# Minibinder variants against a Vulcanisaeta FHA domain-containing protein

The target, an FHA domain-containing protein from Vulcanisaeta: MGTSEETRRIDIPTTETMRRSINKLELIFIESPRDVMKDFKVMFDLSIIKEITLGRSPENVVVIPDPTVSRKHAVITVINNEELLLKDLNSTNGTYVLDGGSFKKISEYRFSDDIVVRLGYYTVVKLSIIGEGQ

The starting design, a 77-residue minibinder: MKRLRVEVSYNKEIPALGRRLKKLGFKKHPFRLEYYRDQDVKEAIETFIKAHQAIIATLFEYKEAGLPATLEIFVIN

Structure prediction before any mutation:
Amino acid sequence: MGTSEETRRIDIPTTETMRRSINKLELIFIESPRDVMKDFKVMFDLSIIKEITLGRSPENVVVIPDPTVSRKHAVITVINNEELLLKDLNSTNGTYVLDGGSFKKISEYRFSDDIVVRLGYYTVVKLSIIGEGQ
Amino acid sequence: MKRLRVEVSYNKEIPALGRRLKKLGFKKHPFRLEYYRDQDVKEAIETFIKAHQAIIATLFEYKEAGLPATLEIFVIN
Repeated sequence: MGTSEETRRIDIPTTETMRRSINKLELIFIESPRDVMKDFKVMFDLSIIKEITLGRSPENVVVIPDPTVSRKHAVITVINNEELLLKDLNSTNGTYVLDGGSFKKISEYRFSDDIVVRLGYYTVVKLSIIGEGQ
Repeated sequence: MKRLRVEVSYNKEIPALGRRLKKLGFKKHPFRLEYYRDQDVKEAIETFIKAHQAIIATLFEYKEAGLPATLEIFVIN
């Protein structure tokens, strides 16, 4: 004689039809030299922008006024409807992702959830992924 | 062809930013603290980059406490 707990039956298709698709990327400056950029927010519609360059040079999509950031420092690309790729462009002072409580240097980093990134020595940004249905 | 909006929003008026954005062809929203410019995909990235530069220039001149601003690019219609 088993005790019974009521188990709700949920009809879930074998193919996840409720999965979120990446829709927007939000980038917010958390730290910057002399806090000039602190709290500035940039938002991208990922249906139209598949490649986001970051660097000190004014030709980047995200311009970072930080002397320790390379002119062409890093790039974020859309891999698929769930994932982005952060790639360091052989920068002088590196690109770092906060993981397990410390910043770790990366050359490439796949992400599908929010991450905190340091570029060079001073600039810290939070990258937030916003999917359809949020 | 898709039309894209580049939009700058903020939580209080910043006249210097507004002047810079108007020189770039942005229009002021009648009811919200925001400026926007609509264009084809071909022009939108350049518009975005120029708006970003205007925001940076304004932030370097801004003496008071930081002012959150949002720059966004998205599809309209």

The site centered on the target strand from Asp39 to Asp45, which paired with the binder's third strand through backbone hydrogen bonds. Alongside it, the binder's second helix covered target Phe40, Val42, Phe44 and Val61 to Val63, and reached loops bearing Val36, Met37, Pro58 and Pro65. At one end, the binder's first strand met a target loop at Ile48.

All structures were predictions, and effects on binding were computed from their interfaces rather than measured. Each round mutated the best design so far, called the incumbent, and was compared with it.

## The Ile48 loop, Pro58 and the strand edge

Round 1 made Lys2Leu in a loop at the binder's N terminus, where the lysine only grazed target Ile48. The variant ranked about level with the incumbent and was not kept. The leucine settled against Ile48 and binder Leu59 reached target Met37, but binder Leu4 lost Ile48 and binder Phe60 lost target Val36. The gains and losses may simply have cancelled.

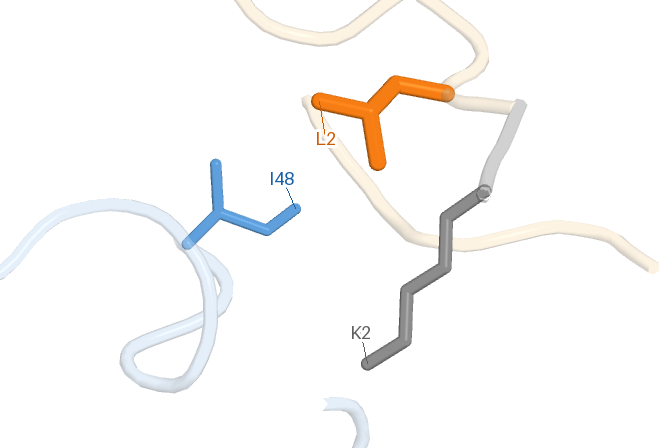
Lys2Leu is shown beside target Ile48, with the old binder laid onto the new pose, the old side chain gray, the new one orange and the target blue. These views use one predicted model apiece and draw its polar contacts as dashes; the discussion ignores those that don't recur across predictions.

In round 2, Gln53Trp replaced a second-helix glutamine that hydrogen-bonded to the backbone of target Pro58. The mutation was predicted to impair binding. The variant could not be placed reliably on the target, so its contacts were unknown, but a rigid indole probably could not reproduce the bond made by a slender, flexible amide.

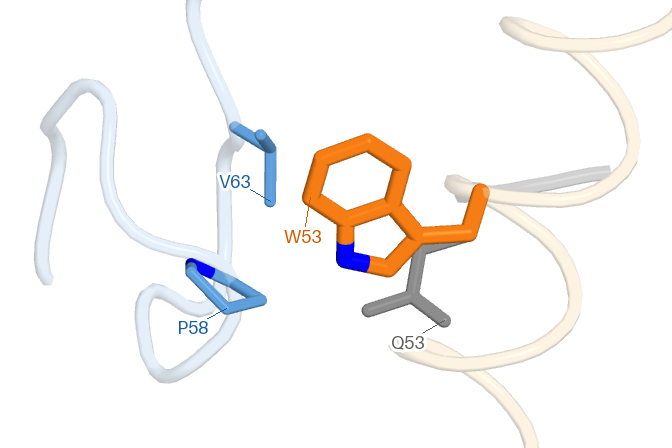
Gln53Trp is shown with target Pro58 and Val63.

Round 3 tried Phe74Leu on the binder's third strand, where the ring rested against target Asp45. This variant ranked worse, and its modelled complex was too uncertain to read. Leucine offers less flat surface and is less inclined to form strands, either of which could have mattered.

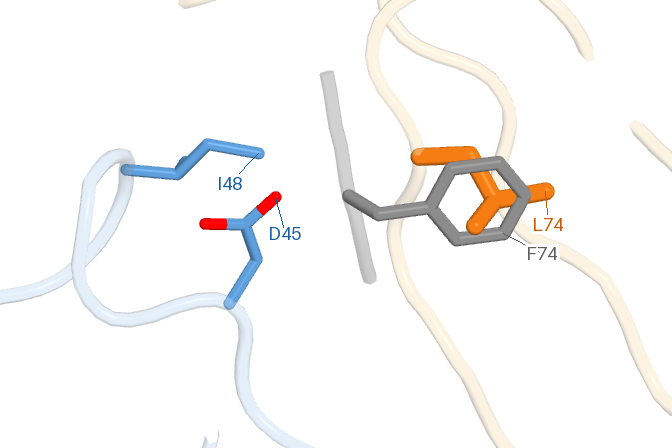
Phe74Leu appears with target Asp45 and Ile48.

Round 4 changed the same strand with Thr70Ser/Phe74Arg. The threonine had lain against target Lys41, and the phenylalanine against target Asp45. The pair was computed to be unfavorable. No dependable binding geometry emerged, so nothing showed whether the arginine could pair with Asp45. Losing the ring would fit the previous round, although exchanging a β-branched threonine for serine might also have loosened the strand.

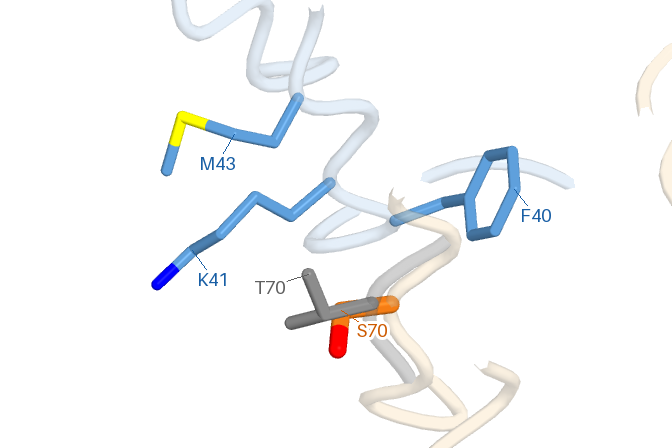
Thr70Ser is shown among target Phe40, Lys41 and Met43.

Val75Glu, in round 5, altered a third-strand residue whose backbone bonded to target Asp45 and whose side chain touched target Ile48. Predicted binding was essentially unchanged, and the starting design remained the incumbent. Glutamate kept the hydrogen bond and gave up the Ile48 contact, suggesting that this position contributed mainly through its backbone.

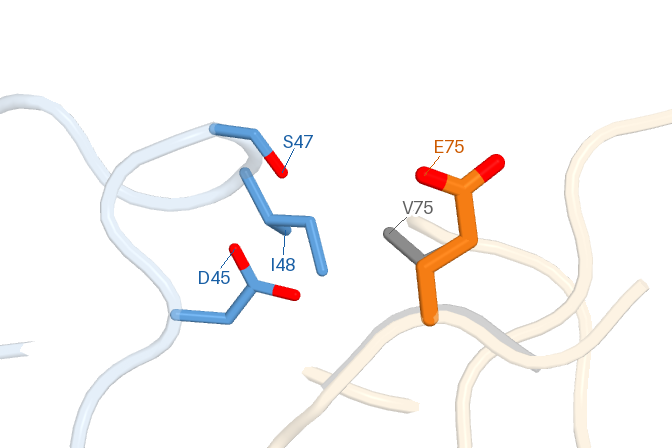
Val75Glu appears beside target Asp45, Ser47 and Ile48.

## The helix face and the loop beyond it

Round 6 introduced Phe60Lys late in the binder's second helix, where the ring lay against target Val36 and Pro65. The variant ranked far worse. Its position on the target was unresolved, but the likely cost was the exchange of a broad nonpolar surface for a charged, flexible chain. Neither valine nor proline has a side chain that could compensate for burying a charge.

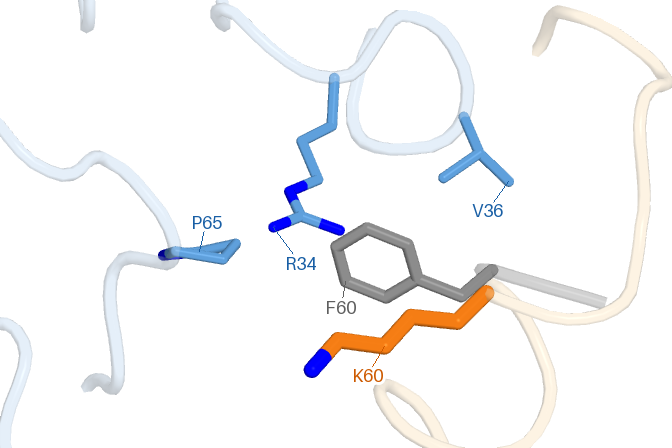
Phe60Lys is shown with target Arg34, Val36 and Pro65.

Earlier in that helix, binder Phe48 contacted target Val42, Phe44 and Val61, and round 7 tested Phe48His. The mutation was predicted to improve binding, and the variant became the incumbent. Histidine stayed against Phe44 and Val61 and added a hydrogen bond to the Val61 backbone, while binder Leu71 took over the contact with Val42. The smaller ring plausibly suited this spot because it could cover nonpolar side chains and also satisfy a polar backbone group among them.

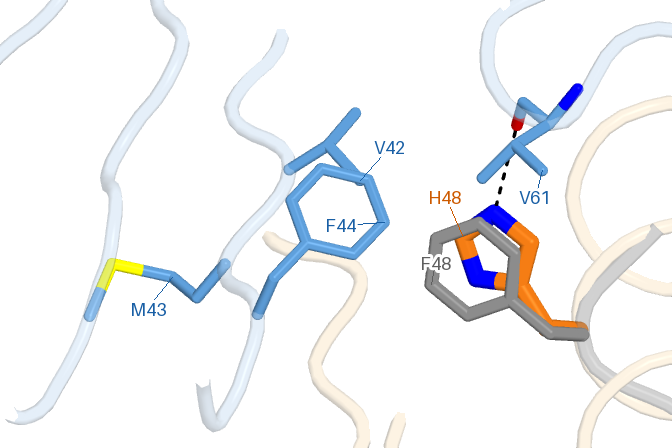
Phe48His is shown among target Val42, Met43, Phe44 and Val61.

Round 8 combined His52Gly/Ala69Pro. On the helix, the histidine had touched target Phe40, Val62 and Val63 and bonded to the Val63 backbone; on the third strand, the alanine had paired with the backbone of target Lys41. The combination was computed to be strongly unfavorable and gave no trustworthy complex. Either mutation could have been responsible: glycine removes the whole side chain and destabilizes helices, while proline lacks an amide hydrogen and tends to distort strands.

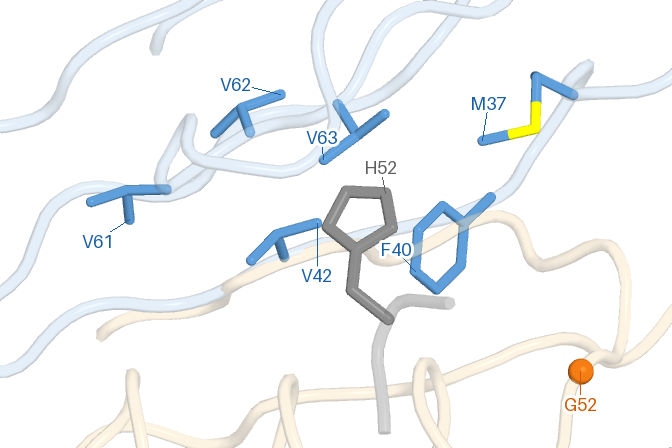
His52Gly is shown with target Met37, Phe40, Val42 and Val61 to Val63, the variant laid onto the earlier design's pose.

In round 9, Ile49Ser changed a binder helix residue that only brushed target Pro58, Glu59 and Asn60. It was predicted to impair binding severely, and the binder's placement became uncertain. Such light contacts did not explain so large an effect. The isoleucine may have supported the helix or shielded neighboring interactions in a way that a small polar residue could not.

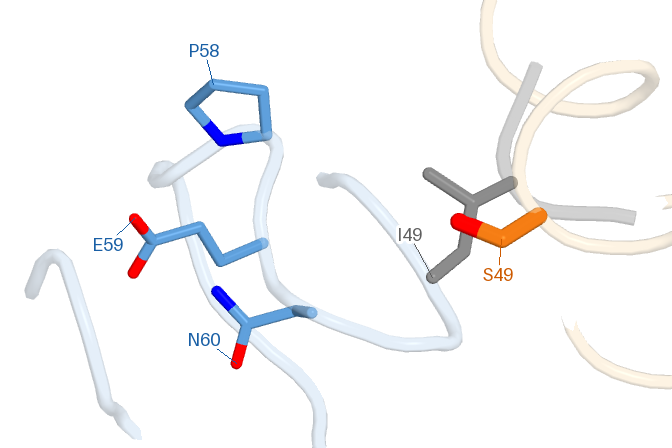
Binder mutation Ile49Ser appears with target Pro58, Glu59 and Asn60.

Round 10 placed Leu67Asp in the loop before the binder's third strand, where the leucine skimmed target Lys38, Asp39 and Phe40. The result ranked far worse, with no reliable arrangement of the two chains. Again the old contacts offered little explanation. Repulsion from target Asp39 was one possibility, and a change in the loop's shape was another.

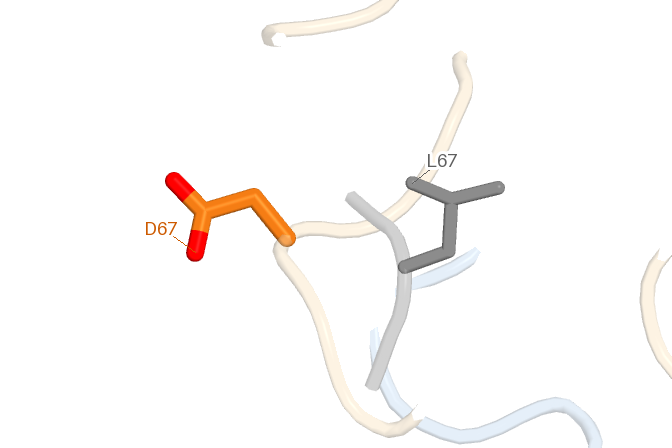
Leu67Asp is shown with the variant laid onto the earlier design's pose and no target residue near enough to draw.

## The paired strands and the target's Ile48–Ile49 corner

Round 11 made Leu4Val on the binder's first strand, where the leucine leaned on target Ile48. This mutation was computed to be strongly favorable and joined His48 in the incumbent. Valine still touched target Ile48, and binder Ile73 shifted from target Ile49 onto that same residue. The modest rearrangement hardly accounted for the size of the gain. A shorter, β-branched side chain may have steadied the strand and let the sheet fit more closely around the target loop.

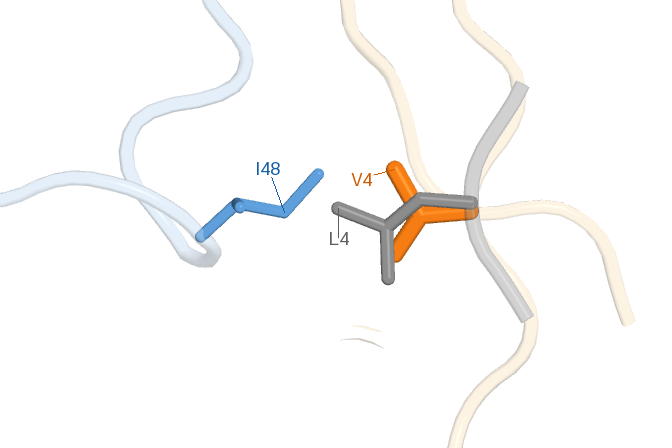
Leu4Val is shown next to target Ile48.

Round 12 paired two binder mutations, Ile49Leu/Glu72Asp. The isoleucine had made glancing contact with target Pro58 through Val61, while the third-strand glutamate formed a salt bridge with target Lys24 and lay against target Met43. Together they were predicted to impair binding greatly. Leucine now packed against Val61 and aspartate retained both of the glutamate's partners, but binder His48 lost its hydrogen bond to Val61 and binder Thr70 left Met43. A shorter salt bridge or a differently branched helix residue might have pulled the binder out of position; the two effects could not be separated.

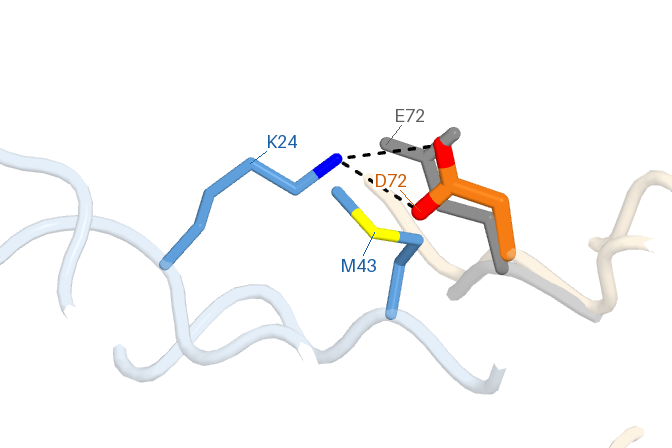
Glu72Asp appears with target Lys24 and Met43.

Leu71Lys followed in round 13, in the middle of the binder's third strand. The leucine had covered target Phe40 and Val42 while its backbone paired with target Lys41 and Met43. The variant ranked far worse. Lysine made only faint contact with Phe40 and Lys41, and its backbone pairing disappeared, as did the bonds from binder Ala69 to Lys41 and binder Ile73 to Met43. Binder Thr70 also left Met43. New contacts from binder Leu59 and Phe60 to target Val36 and Arg34, respectively, did not compensate. The cost of burying a charge probably pried the strands apart.

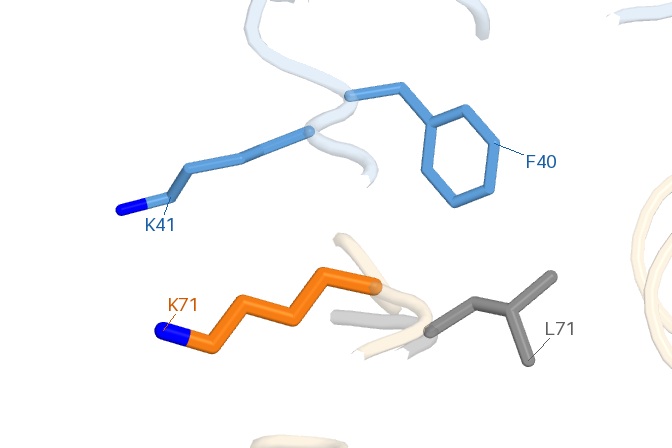
Leu71Lys is shown with target Phe40 and Lys41, the old binder laid onto the new pose.

Round 14 tested Ile45Met at a binder helix position that touched target Ile49. The mutation was computed to be neutral, so the incumbent stood. Methionine kept that contact and extended to target Val61. Elsewhere, binder Leu67 gained a backbone hydrogen bond with target Lys38, and binder Phe74 came to rest on target Asp45. The added contacts brought no clear benefit, perhaps because ordering a flexible methionine carried its own cost.

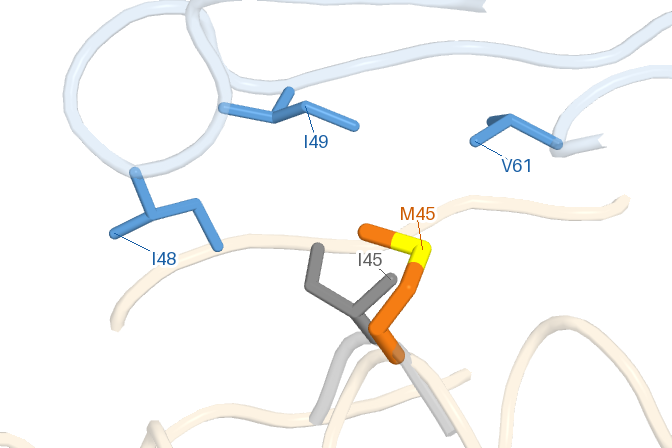
Ile45Met appears among target Ile48, Ile49 and Val61.

## The Phe40 patch and its rim

Round 15 brought Gln39Met/His52Tyr. The glutamine, on the binder's second strand, had no persistent partner on the target; the histidine sat against target Phe40, Val62 and Val63 and bonded to the Val63 backbone. The variant ranked about the same and was set aside. Methionine likewise found no lasting contact, whereas tyrosine preserved the histidine's interactions and also reached target Met37 and Val42. Position 52 thus seemed to accept either hydrogen-bonding ring, with no evident reward for the larger one.

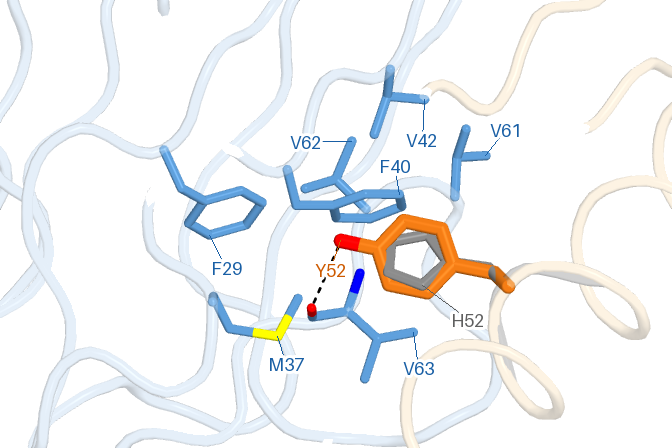
His52Tyr is shown with target Phe29, Met37, Phe40, Val42 and Val61 to Val63.

In round 16, Ala69Ile changed a third-strand residue that had engaged the target only through backbone pairing with Lys41. It was predicted to improve binding and was carried forward. Isoleucine maintained the pairing and added side-chain contact with target Phe40, which binder Leu59 now touched as well. A strand-favoring, nonpolar residue probably helped both by supporting the backbone geometry and by covering more of the aromatic ring.

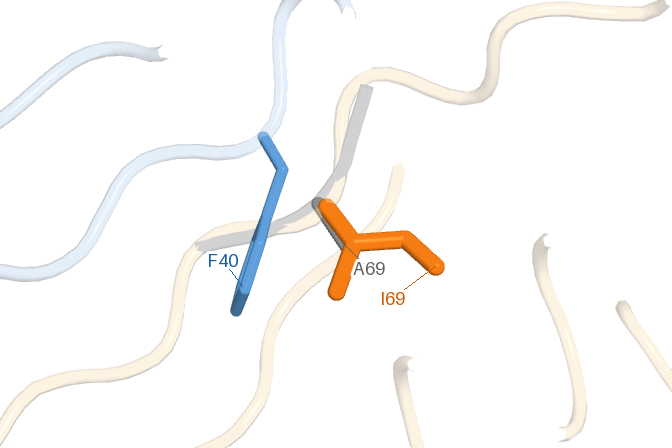
Ala69Ile is shown beside target Phe40.

Round 17 tried Phe60Trp/Ile69Met, replacing the binder ring on target Val36 and Pro65 and the new isoleucine on target Phe40. The pair was computed to be unfavorable. Both replacements kept their predecessors' contacts, and tryptophan also reached target Arg34. Binder Gln53 gained packing against target Pro58, while binder Leu59 lost target Met37. The bulkier ring may have nudged the helix, or methionine may have braced the strand less well than isoleucine, but neither was tested alone.

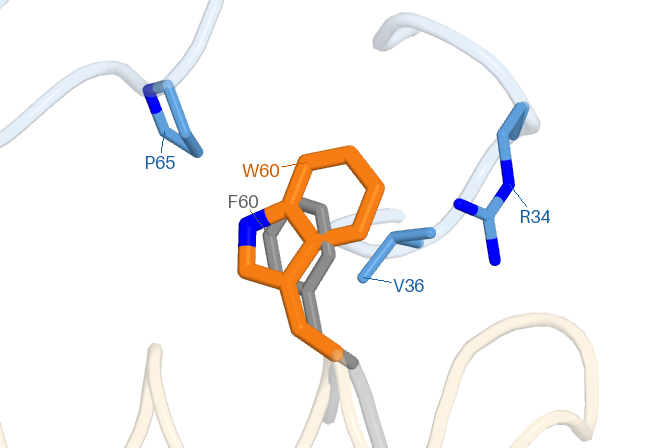
Phe60Trp appears with target Arg34, Val36 and Pro65.

Round 18 altered the loop between the binder's helix and third strand with Lys63Pro/Pro68Lys. Lys63 had made no consistent target contact, and Pro68 had just grazed target Asp39. The variant ranked better and became the incumbent. The new Pro63 lightly touched target Val36, and Lys68 lay against Asp39. A positive charge near that carboxylate could have helped, although no salt bridge was seen. Moving the proline might equally have given the loop a more suitable shape, so the credit belonged to the pair.

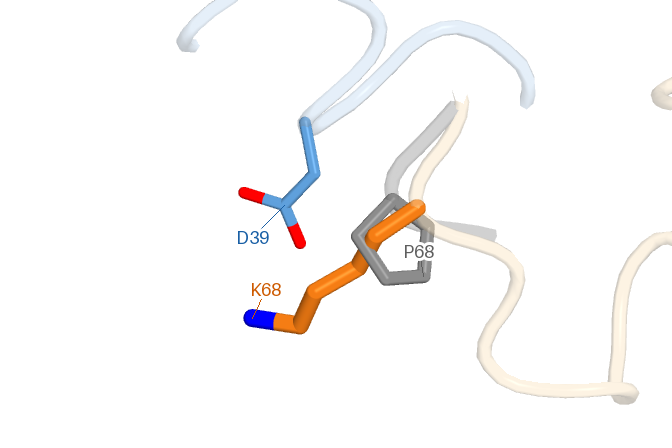
Pro68Lys is shown next to target Asp39.

Round 19 made Ile56Met, at a binder helix position nestled against target Met37, Val63 and Pro65. Predicted binding scarcely moved, and the mutation was not retained. Methionine touched the same residues, while binder Ile69 lost contact with target Phe40. This patch apparently tolerated either nonpolar side chain.

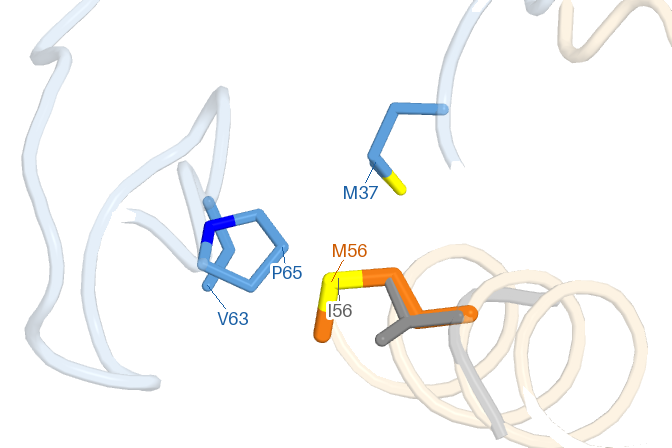
Ile56Met appears among target Met37, Val63 and Pro65.

## The interface as a whole

The best design carried Leu4Val/Phe48His/Lys63Pro/Pro68Lys/Ala69Ile. It ranked far better than the start, and its interface was predicted with confidence.

Its sequence: MKRVRVEVSYNKEIPALGRRLKKLGFKKHPFRLEYYRDQDVKEAIETHIKAHQAIIATLFEYPEAGLKITLEIFVIN

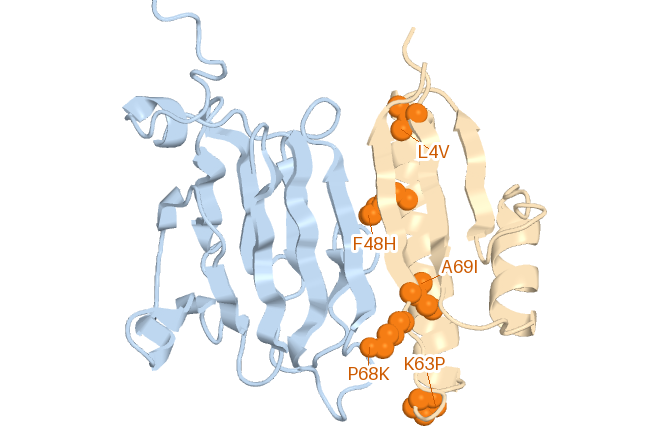
The final complex is shown with the target pale blue, the binder pale orange and side chains that differ from the start as orange spheres.

The predictions favored a binder strand paired with target Lys41, Met43 and Asp45 through the backbones of positions 69, 71, 73 and 75. Nonpolar side chains accompanied that pairing: binder Ile69 and Leu71 over target Phe40, and binder Ile73 with a compact Val4 against target Ile48. Phenylalanine was preferred to leucine at binder position 74, and the best design kept Thr70 and the salt bridge from Glu72 to target Lys24.

On the binder's helix, they favored rings able to hydrogen-bond to the target backbone, with histidine at 48 and histidine or tyrosine at 52, along with glutamine at 53. Isoleucine at 49, isoleucine or methionine at 56 and phenylalanine at 60 completed that face. In the following loop, proline at 63 together with lysine at 68 was preferred beside target Val36 and Asp39.

The predictions argued most strongly against lysine at binder positions 60 and 71, aspartate at 67 and serine at 49, and against the pairs His52Gly/Ala69Pro and Ile49Leu/Glu72Asp. Tryptophan at 53 and the pair Phe60Trp/Ile69Met were also disfavored. Extra contacts alone did not reliably raise a design's rank; the favored variants kept the strand pairing intact, covered the target's nonpolar patches and met its exposed backbone with hydrogen bonds.